The target is the ribonuclease P protein component from a Gammaproteobacteria bacterium.

Target sequence: MPDVSGSDIDAGIGTNAKFTRVSRLTTASAFDCVFRKCRRSTDGFFTVLYRTNDLGYPRLGLAIAKKRVRRAVGRNRLKRLIRESFRAIQPRLNGLDIVVLARDKAGMAPNAEVSASLVRHWRRLASNF

Starting minibinder sequence: SLEALKAYTADFKIRLSIAEDAYESLQHEEPGNEALPRMKASIKKARPRLRRLQRERDERAAQ

Here is the predicted structure of the unmutated complex.
Amino acid sequence: MPDVSGSDIDAGIGTNAKFTRVSRLTTASAFDCVFRKCRRSTDGFFTVLYRTNDLGYPRLGLAIAKKRVRRAVGRNRLKRLIRESFRAIQPRLNGLDIVVLARDKAGMAPNAEVSASLVRHWRRLASNF
Amino acid sequence: SLEALKAYTADFKIRLSIAEDAYESLQHEEPGNEALPRMKASIKKARPRLRRLQRERDERAAQ
């Protein structure tokens, strides 16, 4: 079960379902993955980089380049959809550092197609680790 | 082998595209970030390396 605390500890914050913890992974960390061994999951909407960490909780980074999604509202929409879909599966992704990069098609795609793509990525990640 | 060179070249091209996206994203969100010059330099070195890989791939495929 994932842990929740400002201190990253399962503090029993009053829930049987367990709180989940996620930390932000910076875009500079995504760049470092490019030239080191990271696994990739790719479809028409996203590239998802991932590797194991030693933390017991995931770290999630979002790198949505302006050249891929020109408008800020579109980038913020994708960030929201990514975070929401990630929260739904997060306990299955503990121990992974994960970076999501948008591809050109993602910015104009309907929410349902974006969410379906993300679910497929998360399930691949969970299956590989 | 030619198959290995093709696979490596394709993977390198994808990695370079990812690095370019990461650089642009960081430049936009944190333009003063101290990692940016290193990232830019790495991309500048990687572009001609990709061109050499593509040329070698094409030359070997033509043999």

Every structure and binding outcome here is computed rather than measured.

How is binding affected by the binder swaps E20->F and D21->N? Very badly, by prediction. On the binder's first helix, E20 only grazes target K67, while D21 lies against target A65 and R68 and forms salt bridges with K67 and R68. The variant removes two negative charges beside this basic loop, but it cannot be placed reliably on the target, so the cause stays uncertain. The starting design remains the incumbent, our best so far.

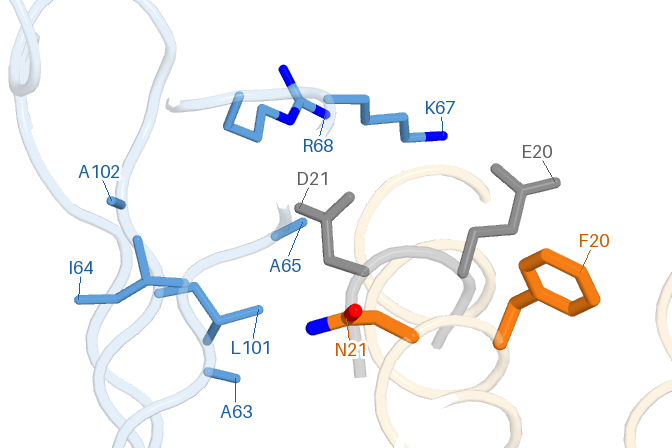
E20->F and D21->N near target A65, K67 and R68, with old side chains gray, new ones orange and target residues blue. Each close-up shows one of several predicted models, with close polar atoms joined by dashes; the text goes by what most predictions agree on, which may be fewer bonds.

Which way does S42->V shift affinity? Neither way; predicted affinity is about unchanged. On the binder's second helix, S42 rests against target F31, and the greasier valine reaches F35 too. Meanwhile, binder I14 and I18 lose touch with target R40 and L49 respectively, perhaps cancelling the gain. We keep serine.

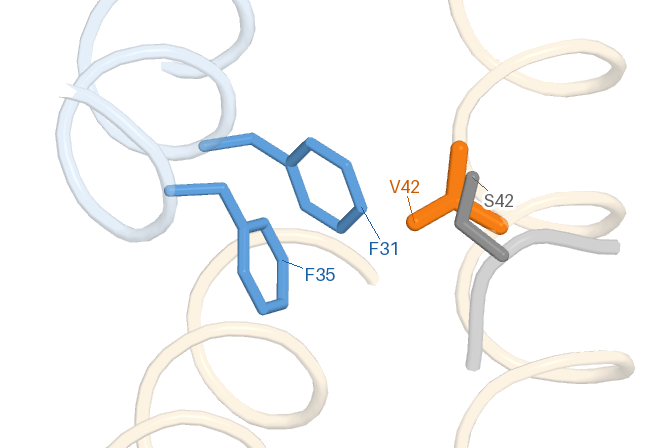
S42->V beside target F31 and F35.

Would you say a variant with D21->S and A22->Q binds more tightly or more loosely than the incumbent? Far more loosely, the prediction says. Serine gives up the charge of D21, and glutamine puts a long polar side chain where alanine met target F31. No dependable bound structure emerges, so we cannot tell which swap matters. Both are dropped.

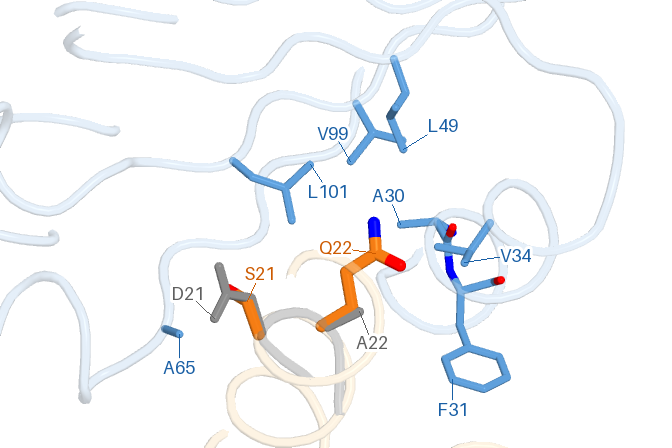
D21->S and A22->Q, laid onto the earlier design's pose, near target F31, A65 and L101.

Do K6->E and E24->D weaken the interaction? No, the modelled interaction tightens, and this variant becomes the incumbent. Binder position 6 makes no lasting contact in either form. At 24, the shorter acid stays against target A65, leaves K67 and moves its backbone hydrogen bond from K67 to K66. Binder L26 also gains contact with target A28. Aspartate may fit the loop better, or added negative charge may suit this basic surface; the pair doesn't separate these ideas.

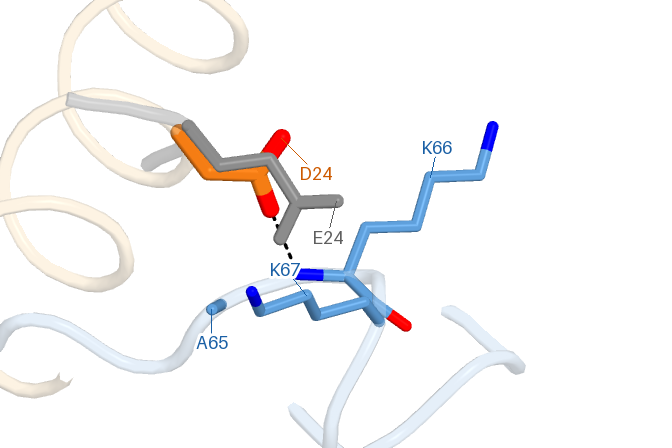
E24->D beside target A65, K66 and K67.

What does E30->D do to binding? Very little, as computed. In the binder's loop, E30 forms a salt bridge with target R24, whereas aspartate, one carbon shorter, finds no regular partner. That bridge alone seems to add little here. Glutamate stays.

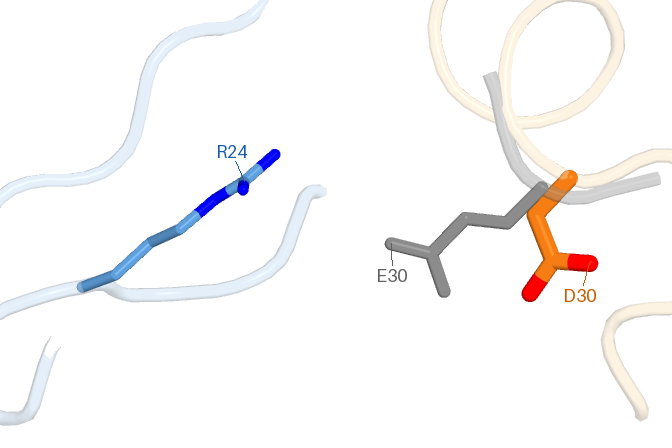
E30->D near target R24.

In which direction does A22->I move affinity? Upward; affinity is predicted to rise. Alanine touches only target F31, but isoleucine spans A30, F31 and L101, probably filling hydrophobic space that a methyl group leaves open. Binder F12 and R15 also pick up target F35, although binder S17 loses its hydrogen bond to target R68 and binder L26 leaves target A28. I22 joins the incumbent.

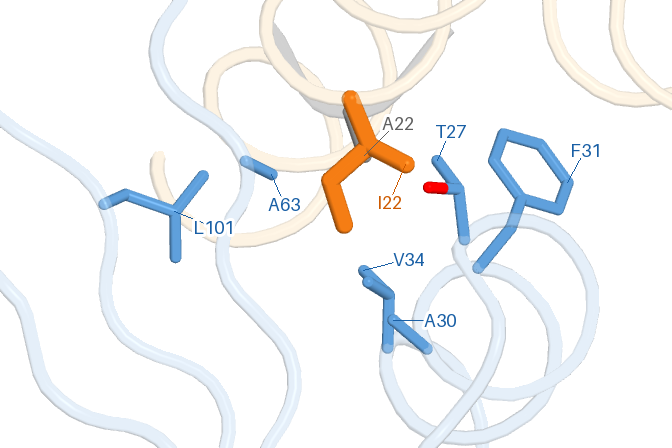
A22->I among target A30, F31 and L101.

Does the I18->D variant hold the target more tightly or more loosely? Neither; it is expected to bind about as well. On the first helix, I18 covers target V34, T47, L49 and L101. Aspartate retains V34 and L101 and adds a salt bridge with target R40, which may repay the lost hydrophobic contact. The incumbent stands.

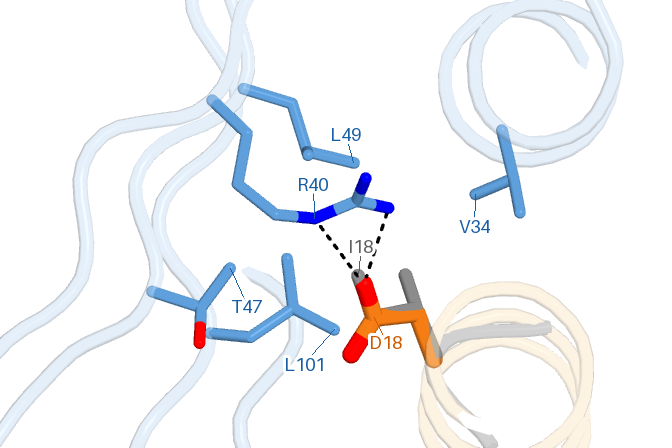
I18->D near target V34, R40 and L101.

Does I18->Y weaken the interaction? No, the predicted interaction is essentially unaffected. Tyrosine keeps the partners of isoleucine and also leans on target R40, while binder I14 loses that arginine and binder F12 and R15 lose target F35. There appears to be room for a ring, but no net reward, so isoleucine stays.

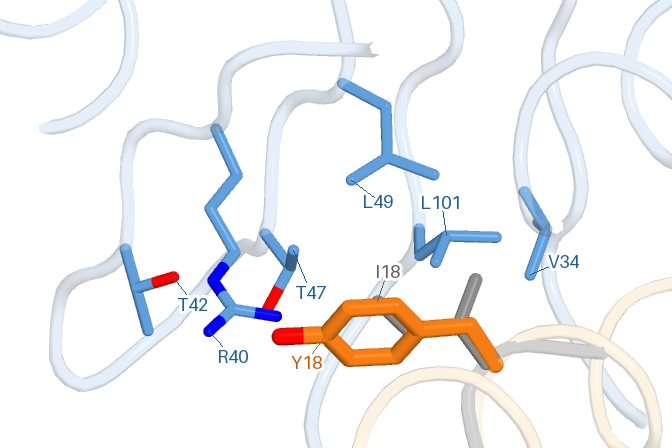
I18->Y among target V34, R40, T47, L49 and L101.

How does binding respond to R15->L with M39->G? It is predicted to suffer. On the first helix, leucine removes a positive charge near target R40 and keeps V34, but loses F35. On the second, glycine all but abandons the contact methionine made with target F31, and the salt bridge from binder R38 to target D32 disappears. Uncovering F31 may outweigh the contacts gained elsewhere, though neither swap is isolated. Neither is kept.

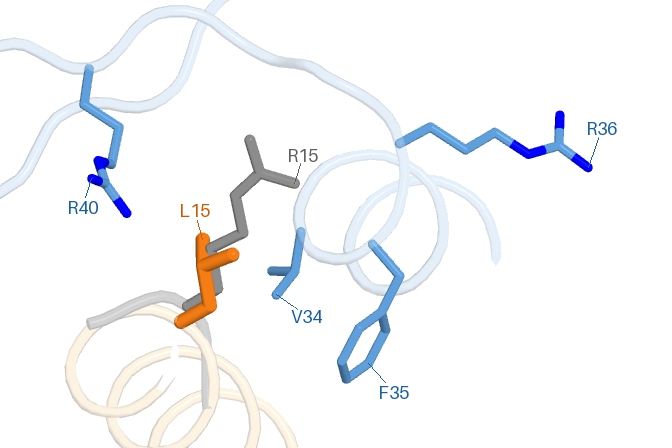
R15->L near target V34, F35 and R40.

Up or down: where do R15->D and L26->F take affinity? Nowhere much, by prediction. Aspartate turns a like-charge encounter with target R40 into a salt bridge but loses F35, while phenylalanine sits against target T27 as leucine did. Binder E30 and M39 gain T27, and binder I22 slips off target A30. These trades may balance, and the incumbent is unchanged.

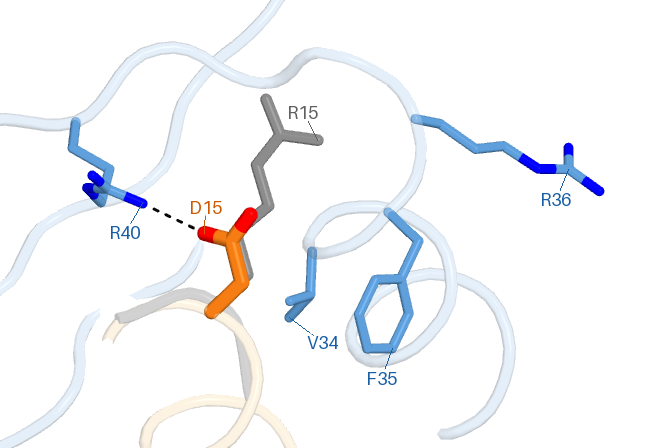
R15->D near target V34, F35 and R40.

Would you expect tighter or looser binding from K44->R? Neither; computed binding is about the same. This second-helix position has no persistent target contact with either side chain, and the charge is conserved. Lysine stays.

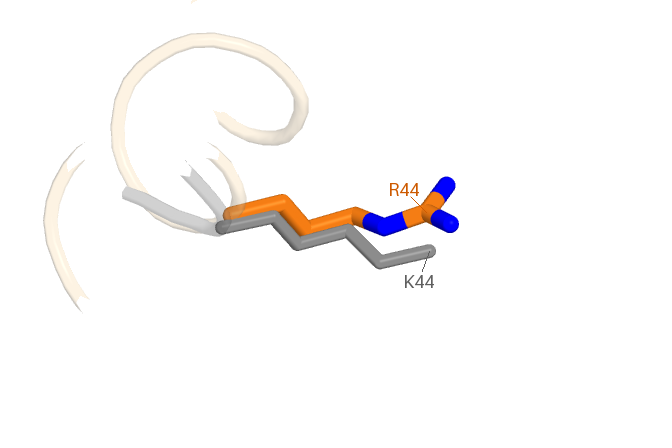
K44->R, with no target residue close enough to draw.

Do I18->V and M39->Y weaken the interaction? Yes, they are predicted to weaken it. The smaller valine holds target V34 and L101 but no longer reaches T47 or L49. Tyrosine keeps target F31 and adds A28, with a hydrogen bond to its backbone, yet binder S25 loses its bond to the backbone of target I64. Thinner packing at 18 or a nudge from the bulky ring could be responsible. We discard both.

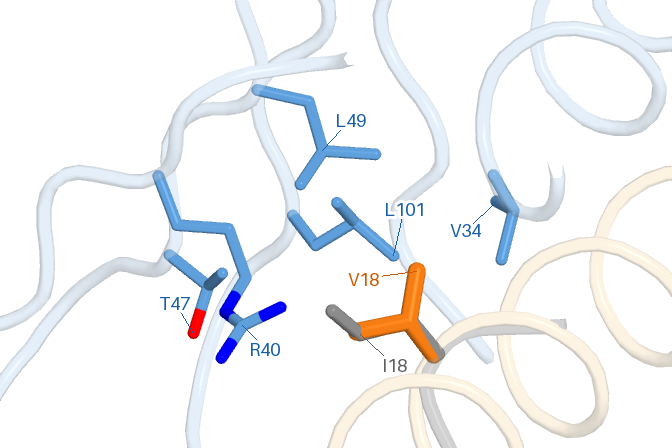
I18->V among target V34, T47, L49 and L101.

How is binding affected by S25->N and L26->G? Favorably, in the prediction, and both enter the incumbent. Late in the first helix, asparagine preserves serine's contact with target A63 and its hydrogen bond to the I64 backbone, and now also nestles against I64. Glycine largely vacates target T27, which gains a hydrogen bond from binder E30 and contact with binder M39. Removing leucine may let those residues settle closer, but the credit belongs to the pair.

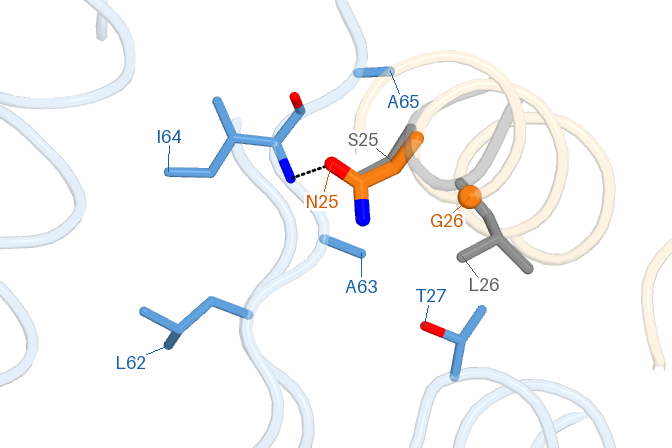
S25->N and L26->G near target T27, A63 and I64.

Which way does affinity go with R15->G and M39->Q? Downward, as modelled. Binder R15 lies against target V34 and hydrogen-bonds to its backbone; glycine scarcely reaches it, and tends to loosen a helix. Glutamine keeps methionine's contact with target F31 but not T27, and binder R38 again parts from target D32. Either swap could be costly, and neither is kept.

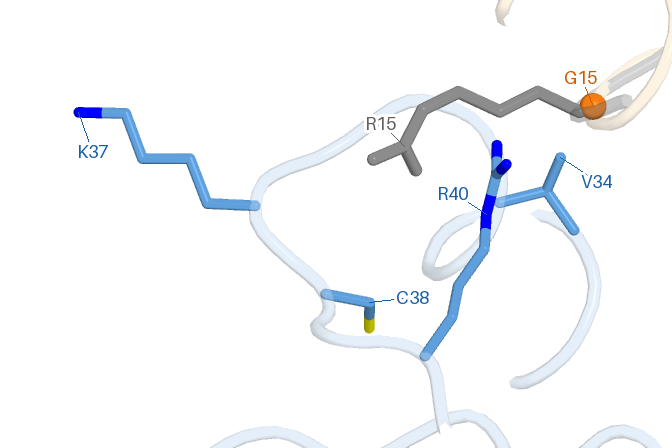
R15->G near target V34, C38 and R40.

Is the E30->L variant a tighter or a looser binder than the incumbent? Looser, according to the prediction. Binder E30 now has both a salt bridge to target R24 and a hydrogen bond to T27. Leucine makes neither and merely brushes T27. Since aspartate lost the bridge harmlessly earlier, the newer hydrogen bond or the negative charge itself may be what counts. E30 stays.

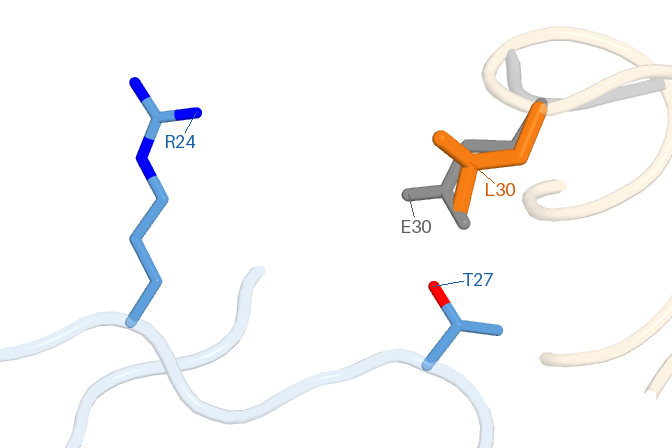
E30->L beside target R24 and T27.

Do I18->V and G26->R loosen the interaction? Yes, the computed interaction weakens. Valine gives up target L49. Arginine fills the space beside target T27, and binder E30 loses its links to target R24 and T27. A long, positive side chain may displace that glutamate, though valine could share the blame. The incumbent holds.

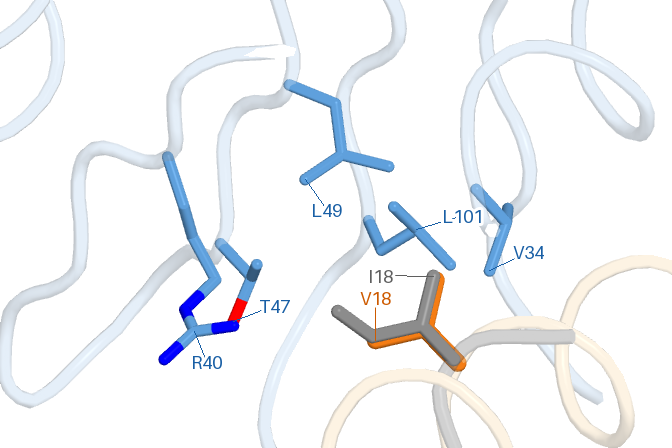
I18->V near target V34, L49 and L101.

What happens to binding with D11->E? Hardly anything, by prediction. Either acid at this first-helix position forms a salt bridge with target R40, whose flexible side chain presumably accommodates the difference in length. We keep aspartate.

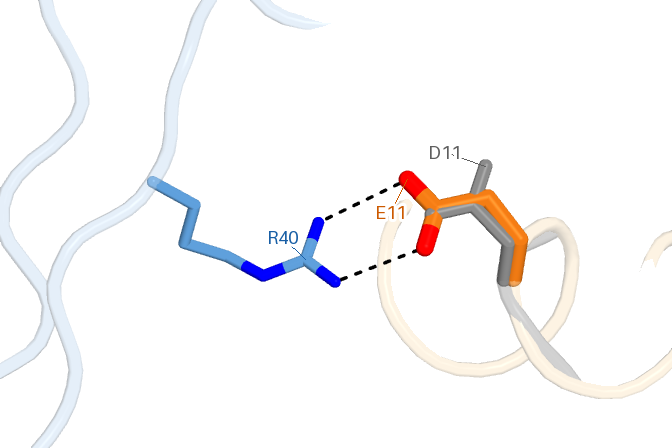
D11->E beside target R40.

In which direction do I18->L and D21->L push affinity? In neither; expected affinity is about level. Leucine 18 keeps the contacts of isoleucine and adds target T47. Leucine 21 forfeits the salt bridges but lies along target K67, R68 and L101, while binder D24 and N25 lose their hydrogen bonds to the target backbone. Nonpolar contact may be standing in for polar contact. The swaps are not adopted.

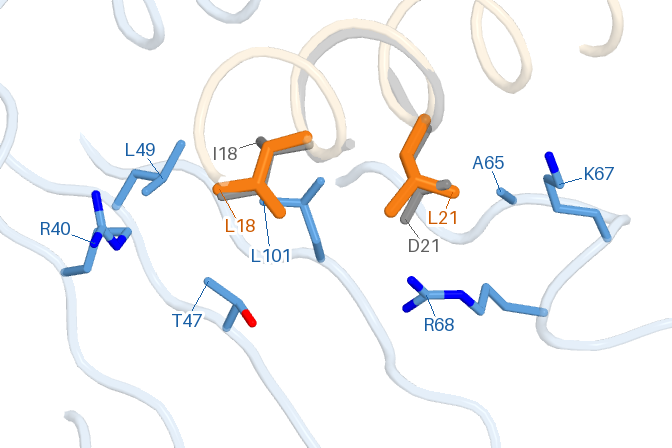
I18->L and D21->L near target T47, K67, R68 and L101.

Would a variant with M39->N and S42->G bind more tightly or more loosely? Far more loosely, as predicted. Binder M39 covers target T27 and F31, and binder S42 also meets F31; their smaller replacements only skim these residues. The bridge from binder R38 to target D32 goes too, although binder N25 gains a hydrogen bond to the backbone of target L62. The second helix probably loses its hold around F31, and we reject both swaps.

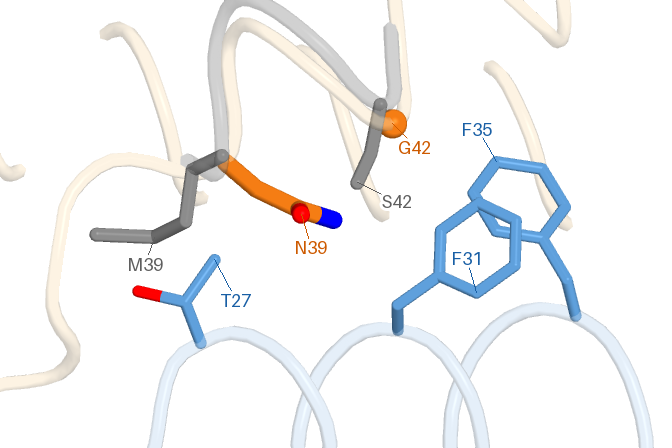
M39->N and S42->G, with the old binder laid onto the new pose, near target T27, F31 and F35.

The best design overall carries K6->E, A22->I, E24->D, S25->N and L26->G, and is predicted to bind far better than the start, with a confidently modelled interface.

Final sequence: SLEALEAYTADFKIRLSIAEDIYDNGQHEEPGNEALPRMKASIKKARPRLRRLQRERDERAAQ

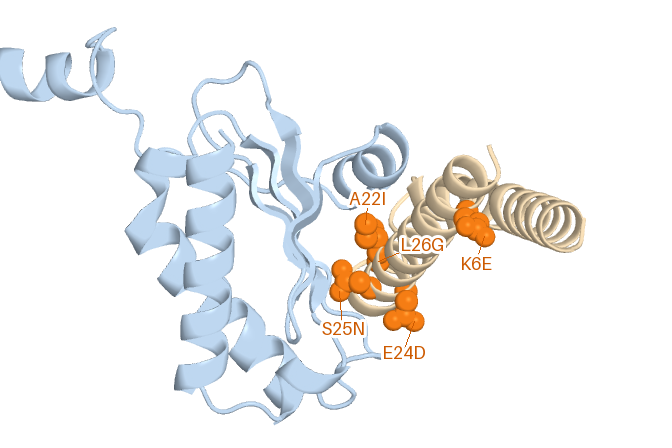
The final complex, with the target pale blue, the binder pale orange and side chains that differ from the start as orange spheres.

So what does this target want from a binder? The predictions favor hydrophobic cover around target F31 and L101: isoleucine at binder position 22, the only swap to help on its own, with M39 and S42 alongside. Binder position 18 accepts varied side chains, though both variants containing valine there fare worse. Along the target loop from I64 to R68, the favored binder offers D24 and N25 for backbone hydrogen bonds and D21 for salt bridges, although leucine at 21 is tolerated together with leucine at 18. Binder G26 and an acid at 30 suit the region of target R24 and T27, and either acid at binder position 11 serves target R40. Binder E6, D24, N25 and G26 are supported only as members of pairs.

The predictions argue against leucine at binder position 30. On the weaker evidence of paired swaps, they also discourage small, neutral polar residues at 21, glutamine at 22, arginine at 26, leucine or glycine at 15, and replacing M39, especially while also stripping the side chain from 42.